# Designing an antibody Fv against a Nocardia HTH domain-containing protein

Target, the HTH domain-containing protein from Nocardia (possibly a single domain of it): MALTETKAKVLGALAESERRLTVRELSELTELSERVADQDAAELERSGLAQGNGRGYRITGAGRALASKPVYREYGR

Starting Fv, with VH and VL each numbered sequentially: VH: DVKLQESGGGLVQPGGSLKLSCAASGFTFSDYLMSWVRQTPEKRLEWVAYISKDGRSTYYPDTVKGRFTISRDNAKNTLYLQMNSLKEDTAMYYCARLDTQSLVGVRFDVWGAGTTVTVSS VL: DIQMTQSPSSLSASLGGKVTITCKASQDIIKLLAWYQHKPGKGPRLLIHYASTLQPGIPSRFSGSGSGRDYSFSISNLEPEDIATYYCLQVYDLFTFGGGTKLEIK

Computed backbone of the complex, before any changes:
């Protein structure tokens, strides 16, 4: 399954944060609907790039490392 | 139909220069990162360069940095590779589209058939 | 730089059989790995991305798996059109291809 540009926006928002972000916060930062932001964050979690806990999502070490790599940082912001 | 067609390959002497072109059709060229990848005579594939959608950012491995320049003309749907100071660069050169719309699936999803560059004295 | 070690460098198999090719990365690439098929006179063809996701139009007899540093690619029910060279590609930190595997049908 291919990730979309919206998933890249969600990863970037998580990478810019030092704390967990709620789905509402992700929606606001990415300008995506809460449904899309939640779906994208959940897929990032299944991929090991984010971690959720019912209060929101945070980036993992793998997710932050990826967001900093050349091609990926163009969409990780 | 999405299509990439390379041209400009040929025989060149060591220290010489050559410019490759790649014509793109069937997709919105300016929406994609583009890349050059080469296959050596030993059948190894090596990434050579990639370029951002607007052409302002370029990236190279150390083996070609400073000698090769990737560029694009979005109005002409054309990708270029300027190769200077040629040495151990004999290869089939492929134009490739870099799909970044799939974050965990970044990939070269469309390729041309390639153009041959031979560096010999 | 990430190194990719692909094994074997060549193999021979019978029609209808199954083959497996492996790639090992010098570090964890978190499944950011693709598999390509390459035939003479053509550009490489993308088969699989993200270690296991088939590209649209690719037959299900092609499969991929793996995580961390260790990845596998298999072709089951081999057909004559599968004669090609296969490459893995890491896309985690820039781009590194494996050395390739030449598949022949005996």

All structures and binding effects described here are computed by a model, and none is measured.

## The CDR loops of VH and VL

Variant 1 carries VL D93Y and ranks worse than the parent, meaning the best design so far, here the starting Fv. The mutation replaces a small acid in CDR-L3 with a large aromatic ring. The model cannot place either Fv on the target with confidence, so no contact can be blamed.

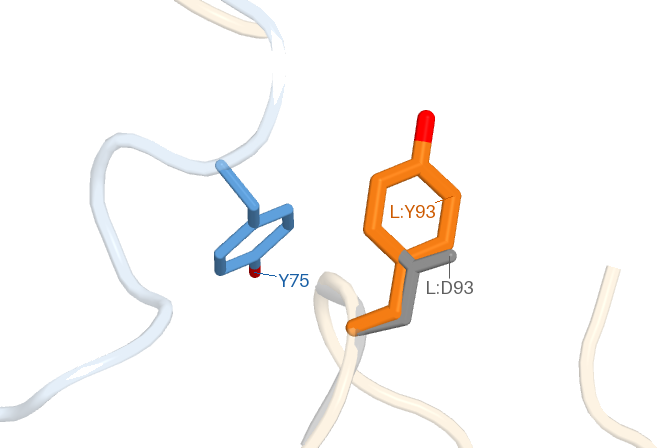
VL D93Y near target Y75, with the parent overlaid on the variant's pose and the old side chain in gray, the new one in orange and target residues in blue. The close-ups each come from a single predicted structure, whose polar contacts are dashed; a bond that most other predictions lack is treated as absent in the text.

With VH Y59F + G105S, variant 2 scores below the parent. CDR-H2 loses a hydroxyl, and a flexible glycine in CDR-H3 gains a small polar side chain. The binding pose remains uncertain, and the two effects cannot be separated.

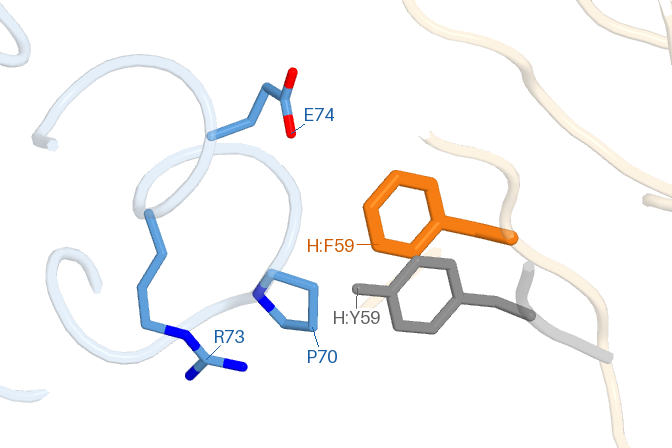
VH Y59F with target P70, R73 and E74.

VH D31N, in variant 3, is predicted to be neutral. It removes a negative charge from CDR-H1 while preserving the side chain's shape. There is still no reliable pose, and the parent is kept.

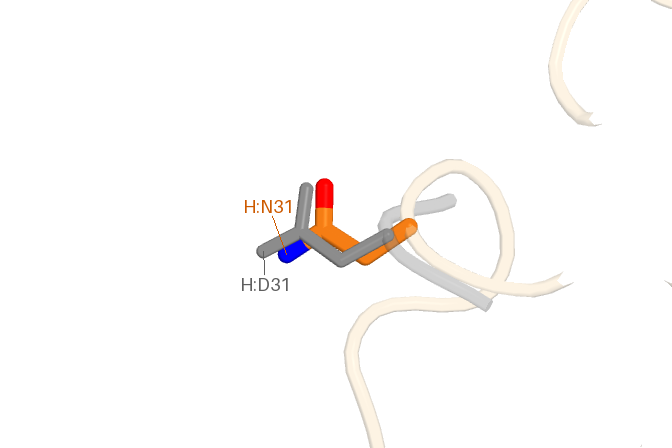
VH D31N, with no target residue close enough to be drawn.

Variant 4, VH Y50R, is predicted to diminish binding. A flexible, positive side chain replaces an aromatic ring in CDR-H2, but without a dependable placement the structures offer no explanation.

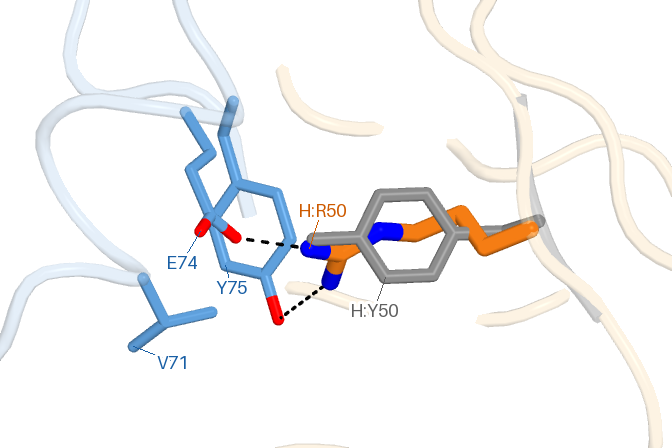
VH Y50R with target V71, E74 and Y75, the parent overlaid on the variant's pose.

Variant 5 combines VH L98W + VL D93Y and also ranks worse. Adding aromatic bulk to both CDR-H3 and CDR-L3 does not settle the pose. VL D93Y already fared poorly alone, so this says little about the tryptophan.

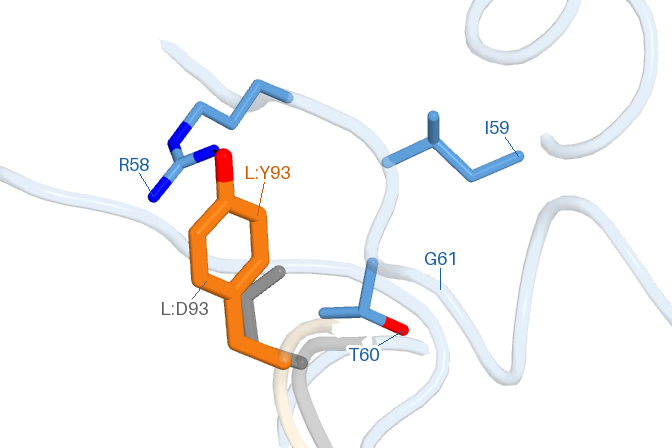
VL D93Y with target R58, I59, T60 and G61, the parent overlaid on the variant's pose.

In variant 6, VL I30F is predicted to be deleterious. This CDR-L1 position stays hydrophobic but trades a branched side chain for a larger, flat ring. The placement is again too uncertain to show why that matters.

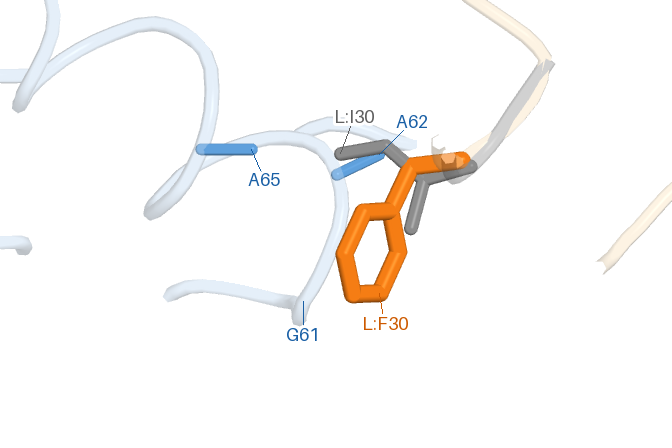
VL I30F with target G61, A62 and A65, the parent overlaid on the variant's pose.

VH L103A + VL Y92F, variant 7, scores below the parent. One mutation shortens a CDR-H3 side chain and the other removes a hydroxyl from CDR-L3. Neither Fv has trustworthy contacts to compare, and the starting design remains the parent.

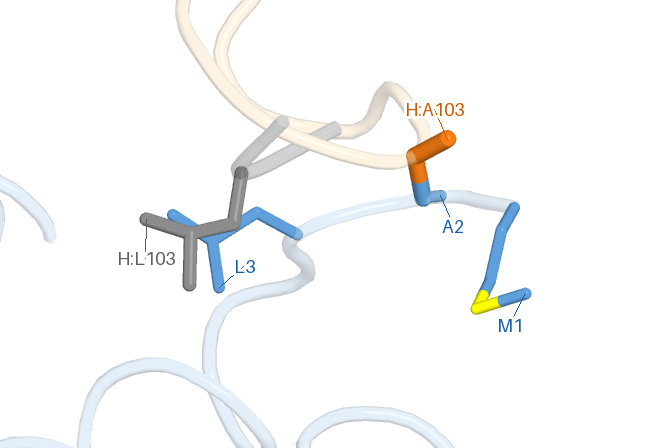
VH L103A with target M1, A2 and L3, the parent overlaid on the variant's pose.

## CDR-H1, CDR-H3 and CDR-L1

Variant 8 carries VH L33N + V104I, and the modelled interface improves greatly. For the first time, the Fv has a credible pose. VH N33, a polar replacement for leucine in CDR-H1, makes no consistent target contact, while VH I104 in CDR-H3 only grazes target S47. Such light contacts do not explain so large a gain. The mutations may favor loop shapes that suit the target, but neither can be credited alone. Both are carried forward in the new parent.

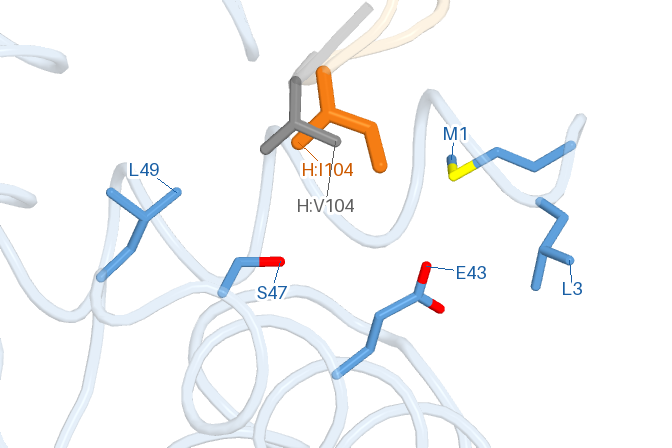
VH V104I with target M1, L3, E43, S47 and L49.

With VH T100V + VL L32A, variant 9 ranks worse. VH position 100 in CDR-H3 just brushes target Y75, whether it is threonine or valine. The clearer change is in CDR-L1, where VL L32 rests against target L66 but the alanine only skims target Y72. Losing that hydrophobic packing is a plausible cause, although the loss of the threonine hydroxyl could also matter. The parent stays.

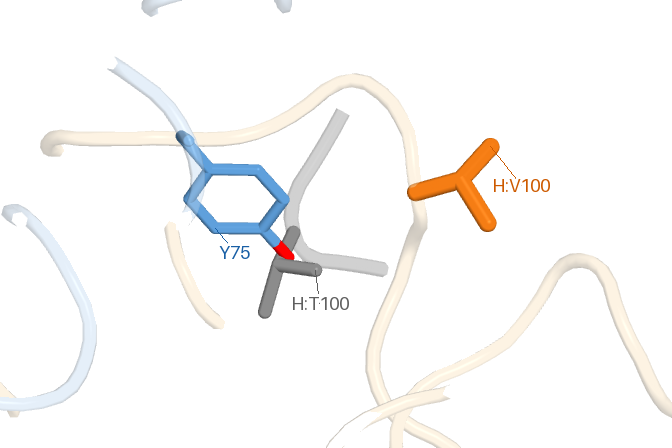
VH T100V with target Y75, the parent overlaid on the variant's pose.

## CDR-H2 and the surrounding loops

Variant 10, VH D31N + Y59F, is predicted to boost binding. VH position 31 has no stable target contact before or after. VH Y59 lay against target P70, and the phenylalanine reaches both P70 and V71, a nonpolar patch that should suit a ring without a hydroxyl. Nearby, VH S52 now packs against target E74, and VH D54 forms a salt bridge with target R77, though it also comes close to the like charge of E74.

The contacts point toward CDR-H2, but neither mutation is tested alone on this parent. Both appeared earlier without benefit, when the pose was unsettled, and both are now carried forward.

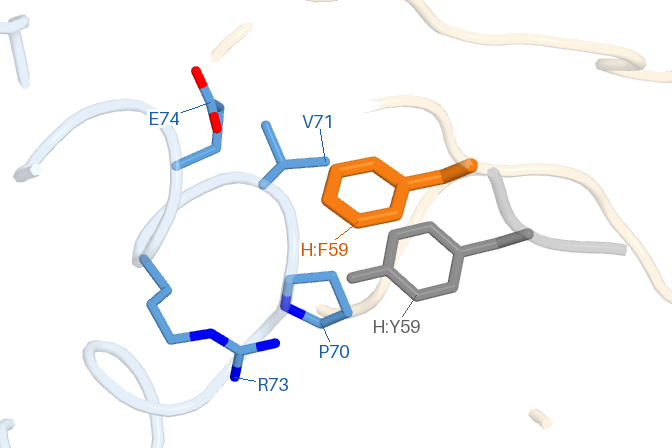
VH Y59F with target P70, V71, R73 and E74.

VH G105S alone makes variant 11, which scores above the parent and replaces it. The glycine in CDR-H3 lightly touched target Y72, and the serine instead brushes target T4. Meanwhile, VH D99 loses a backbone hydrogen bond to target Y75. These contacts do not account for the gain. Serine may restrict the loop to a useful shape, since it allows fewer backbone conformations than glycine. The same pair, VH Y59F + G105S, ranked worse on the starting Fv, so a mutation's value can depend on its background.

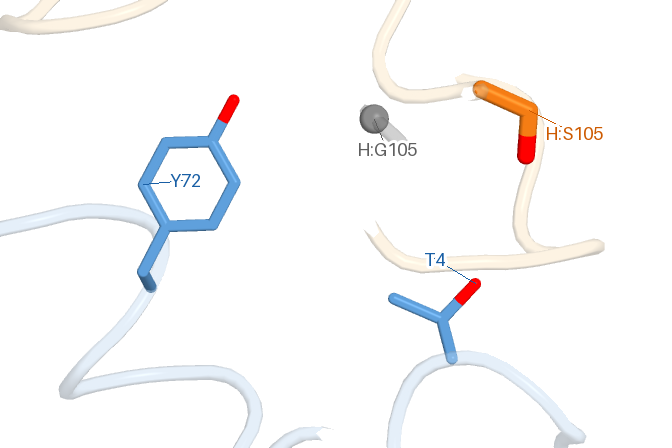
VH G105S with target T4 and Y72.

In variant 12, VH S52E + VL L32I, the modelled interface deteriorates sharply. The small VH S52 fitted against target E74, whereas glutamate puts one negative charge beside another. VH Y50 loses its packing on E74, and VH D54 leaves the vicinity of E74 and loses its salt bridge to target R77. VL I32 keeps the leucine's contact with target L66 but not the one with Y72. A new hydrogen bond from VH T100 to target Y75 does not make up the difference. Charge repulsion is a likely contributor, though the reshaped VL side chain may share the blame. Neither mutation is kept.

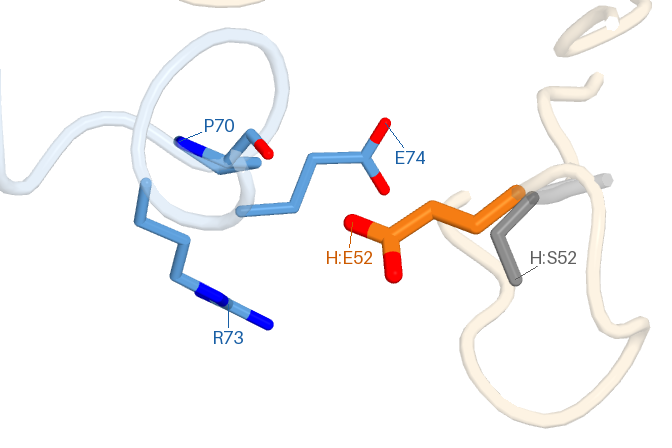
VH S52E with target P70, R73 and E74, the parent overlaid on the variant's pose.

Variant 13 introduces VH F59M + L103E and ranks better. Methionine covers the same target residues as the phenylalanine did, P70, V71 and E74, so an aromatic ring appears unnecessary there. In CDR-H3, VH L103 made only glancing contact with target T4 and K7, while the glutamate makes a backbone hydrogen bond to T4. The unfavorable approach of VH D54 to target E74 also disappears. Either change in contacts could help, and the two mutations pass together into the new parent.

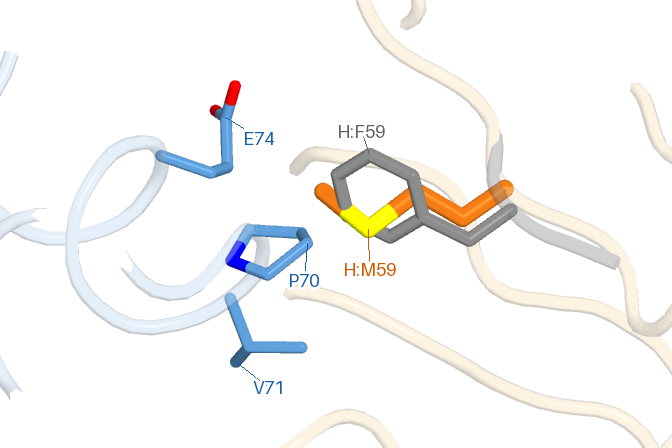
VH F59M with target P70, V71 and E74.

VH M59Y + VL L32A, variant 14, is predicted to be strongly deleterious. In the parent, VH M59 packs against target P70, V71 and E74, and VL L32 against target L66 and Y72. The variant can no longer be placed with confidence, perhaps because two hydrophobic supports are altered at once. Variant 9 kept a pose with the same tyrosine and alanine, however, so the rest of the sequence seems to matter too. The parent is unchanged.

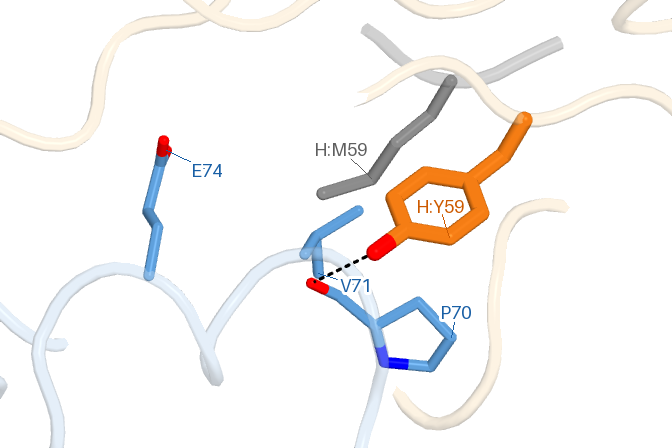
VH M59Y with target P70, V71 and E74.

Variant 15, VH E103Q, ranks about level with the parent. Glutamine retains the backbone hydrogen bond to target T4, and the neighboring VH I104 adds packing against target A8. Because removing the charge makes little difference, the negative charge at VH position 103 is probably not essential. The parent keeps its glutamate.

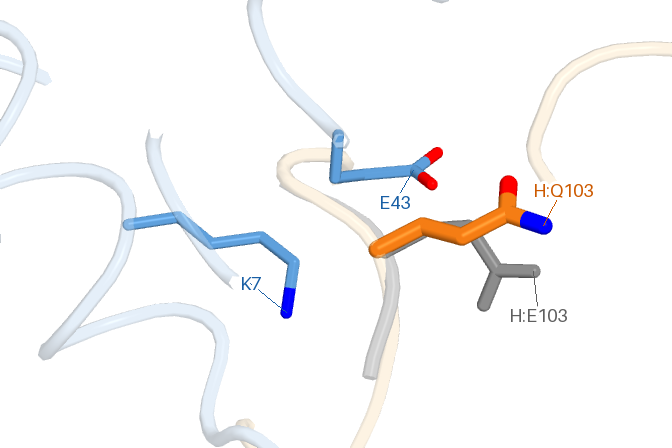
VH E103Q with target K7 and E43.

With VH N33F + S57R, variant 16 scores far below the parent. VH N33 by now packs against target Y75, and the phenylalanine touches both Y75 and E74. The arginine exchanges VH S57's hydrogen bond to E74 for packing and a salt bridge, but it also approaches the positive target R77. Around them, VH Y50 shifts from target E74 to V71, VH S52 loses E74, and VH M59 loses V71. The larger side chains may crowd a region that was already well fitted, with repulsion adding to the cost. Whichever mutation is responsible, a new salt bridge does not guarantee a better modelled interface.

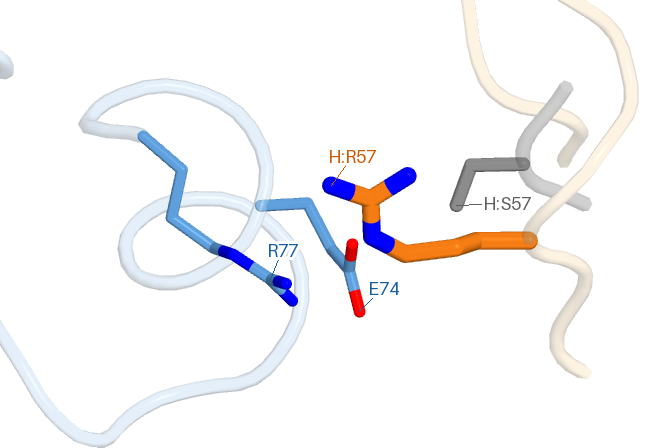
VH S57R with target E74 and R77.

## The interface as a whole

The best design is variant 13, which ranks far better than the start and has a confidently predicted interface. It carries VH D31N + L33N + Y59M + L103E + V104I + G105S, with VL unchanged.

Its sequence: VH: DVKLQESGGGLVQPGGSLKLSCAASGFTFSNYNMSWVRQTPEKRLEWVAYISKDGRSTMYPDTVKGRFTISRDNAKNTLYLQMNSLKEDTAMYYCARLDTQSEISVRFDVWGAGTTVTVSS VL: DIQMTQSPSSLSASLGGKVTITCKASQDIIKLLAWYQHKPGKGPRLLIHYASTLQPGIPSRFSGSGSGRDYSFSISNLEPEDIATYYCLQVYDLFTFGGGTKLEIK

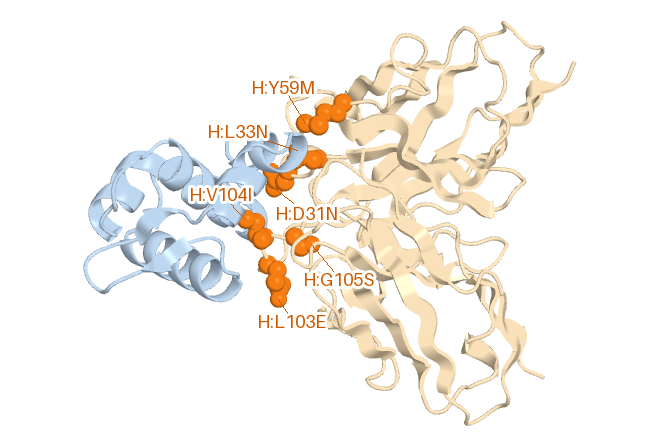
The final complex, with the target in pale blue, the binder in pale orange and side chains that differ from the start as orange spheres.

The predictions favor hydrophobic coverage of target L66, P70, V71, Y72 and Y75. VH M59 lies over P70 and V71, VH V106 over V71, Y72 and Y75, and VH I104 against Y72 as well as target K7 and L49. VL I30, L32 and Y92 meet L66, while VL L94 and F95 meet P70 and V71, respectively. Leucine looks preferable at VL 32, although its replacements always came with another mutation.

Around target E74 and Y75, the predictions favor small, uncharged polar residues at VH 33, 52 and 57, alongside the ring of VH Y50. Complementary charges add salt bridges from VH K53 to target E5, VH D54 to target R77, and VL D93 to target K69. CDR-H3 makes hydrogen bonds involving backbone from VH T100, S102 and E103 to target L3, K7 and T4, respectively. Glutamine serves about as well as glutamate at VH 103, and serine is preferred over glycine at VH 105. Many of these contacts are never tested by mutation, so their importance is inferred from the structure.

The predictions argue against adding an acid beside target E74, crowding that residue with bulky side chains, or trimming the packing on target L66 and Y72. They also suggest caution with further positive charge near target R77, where VH R56 already sits.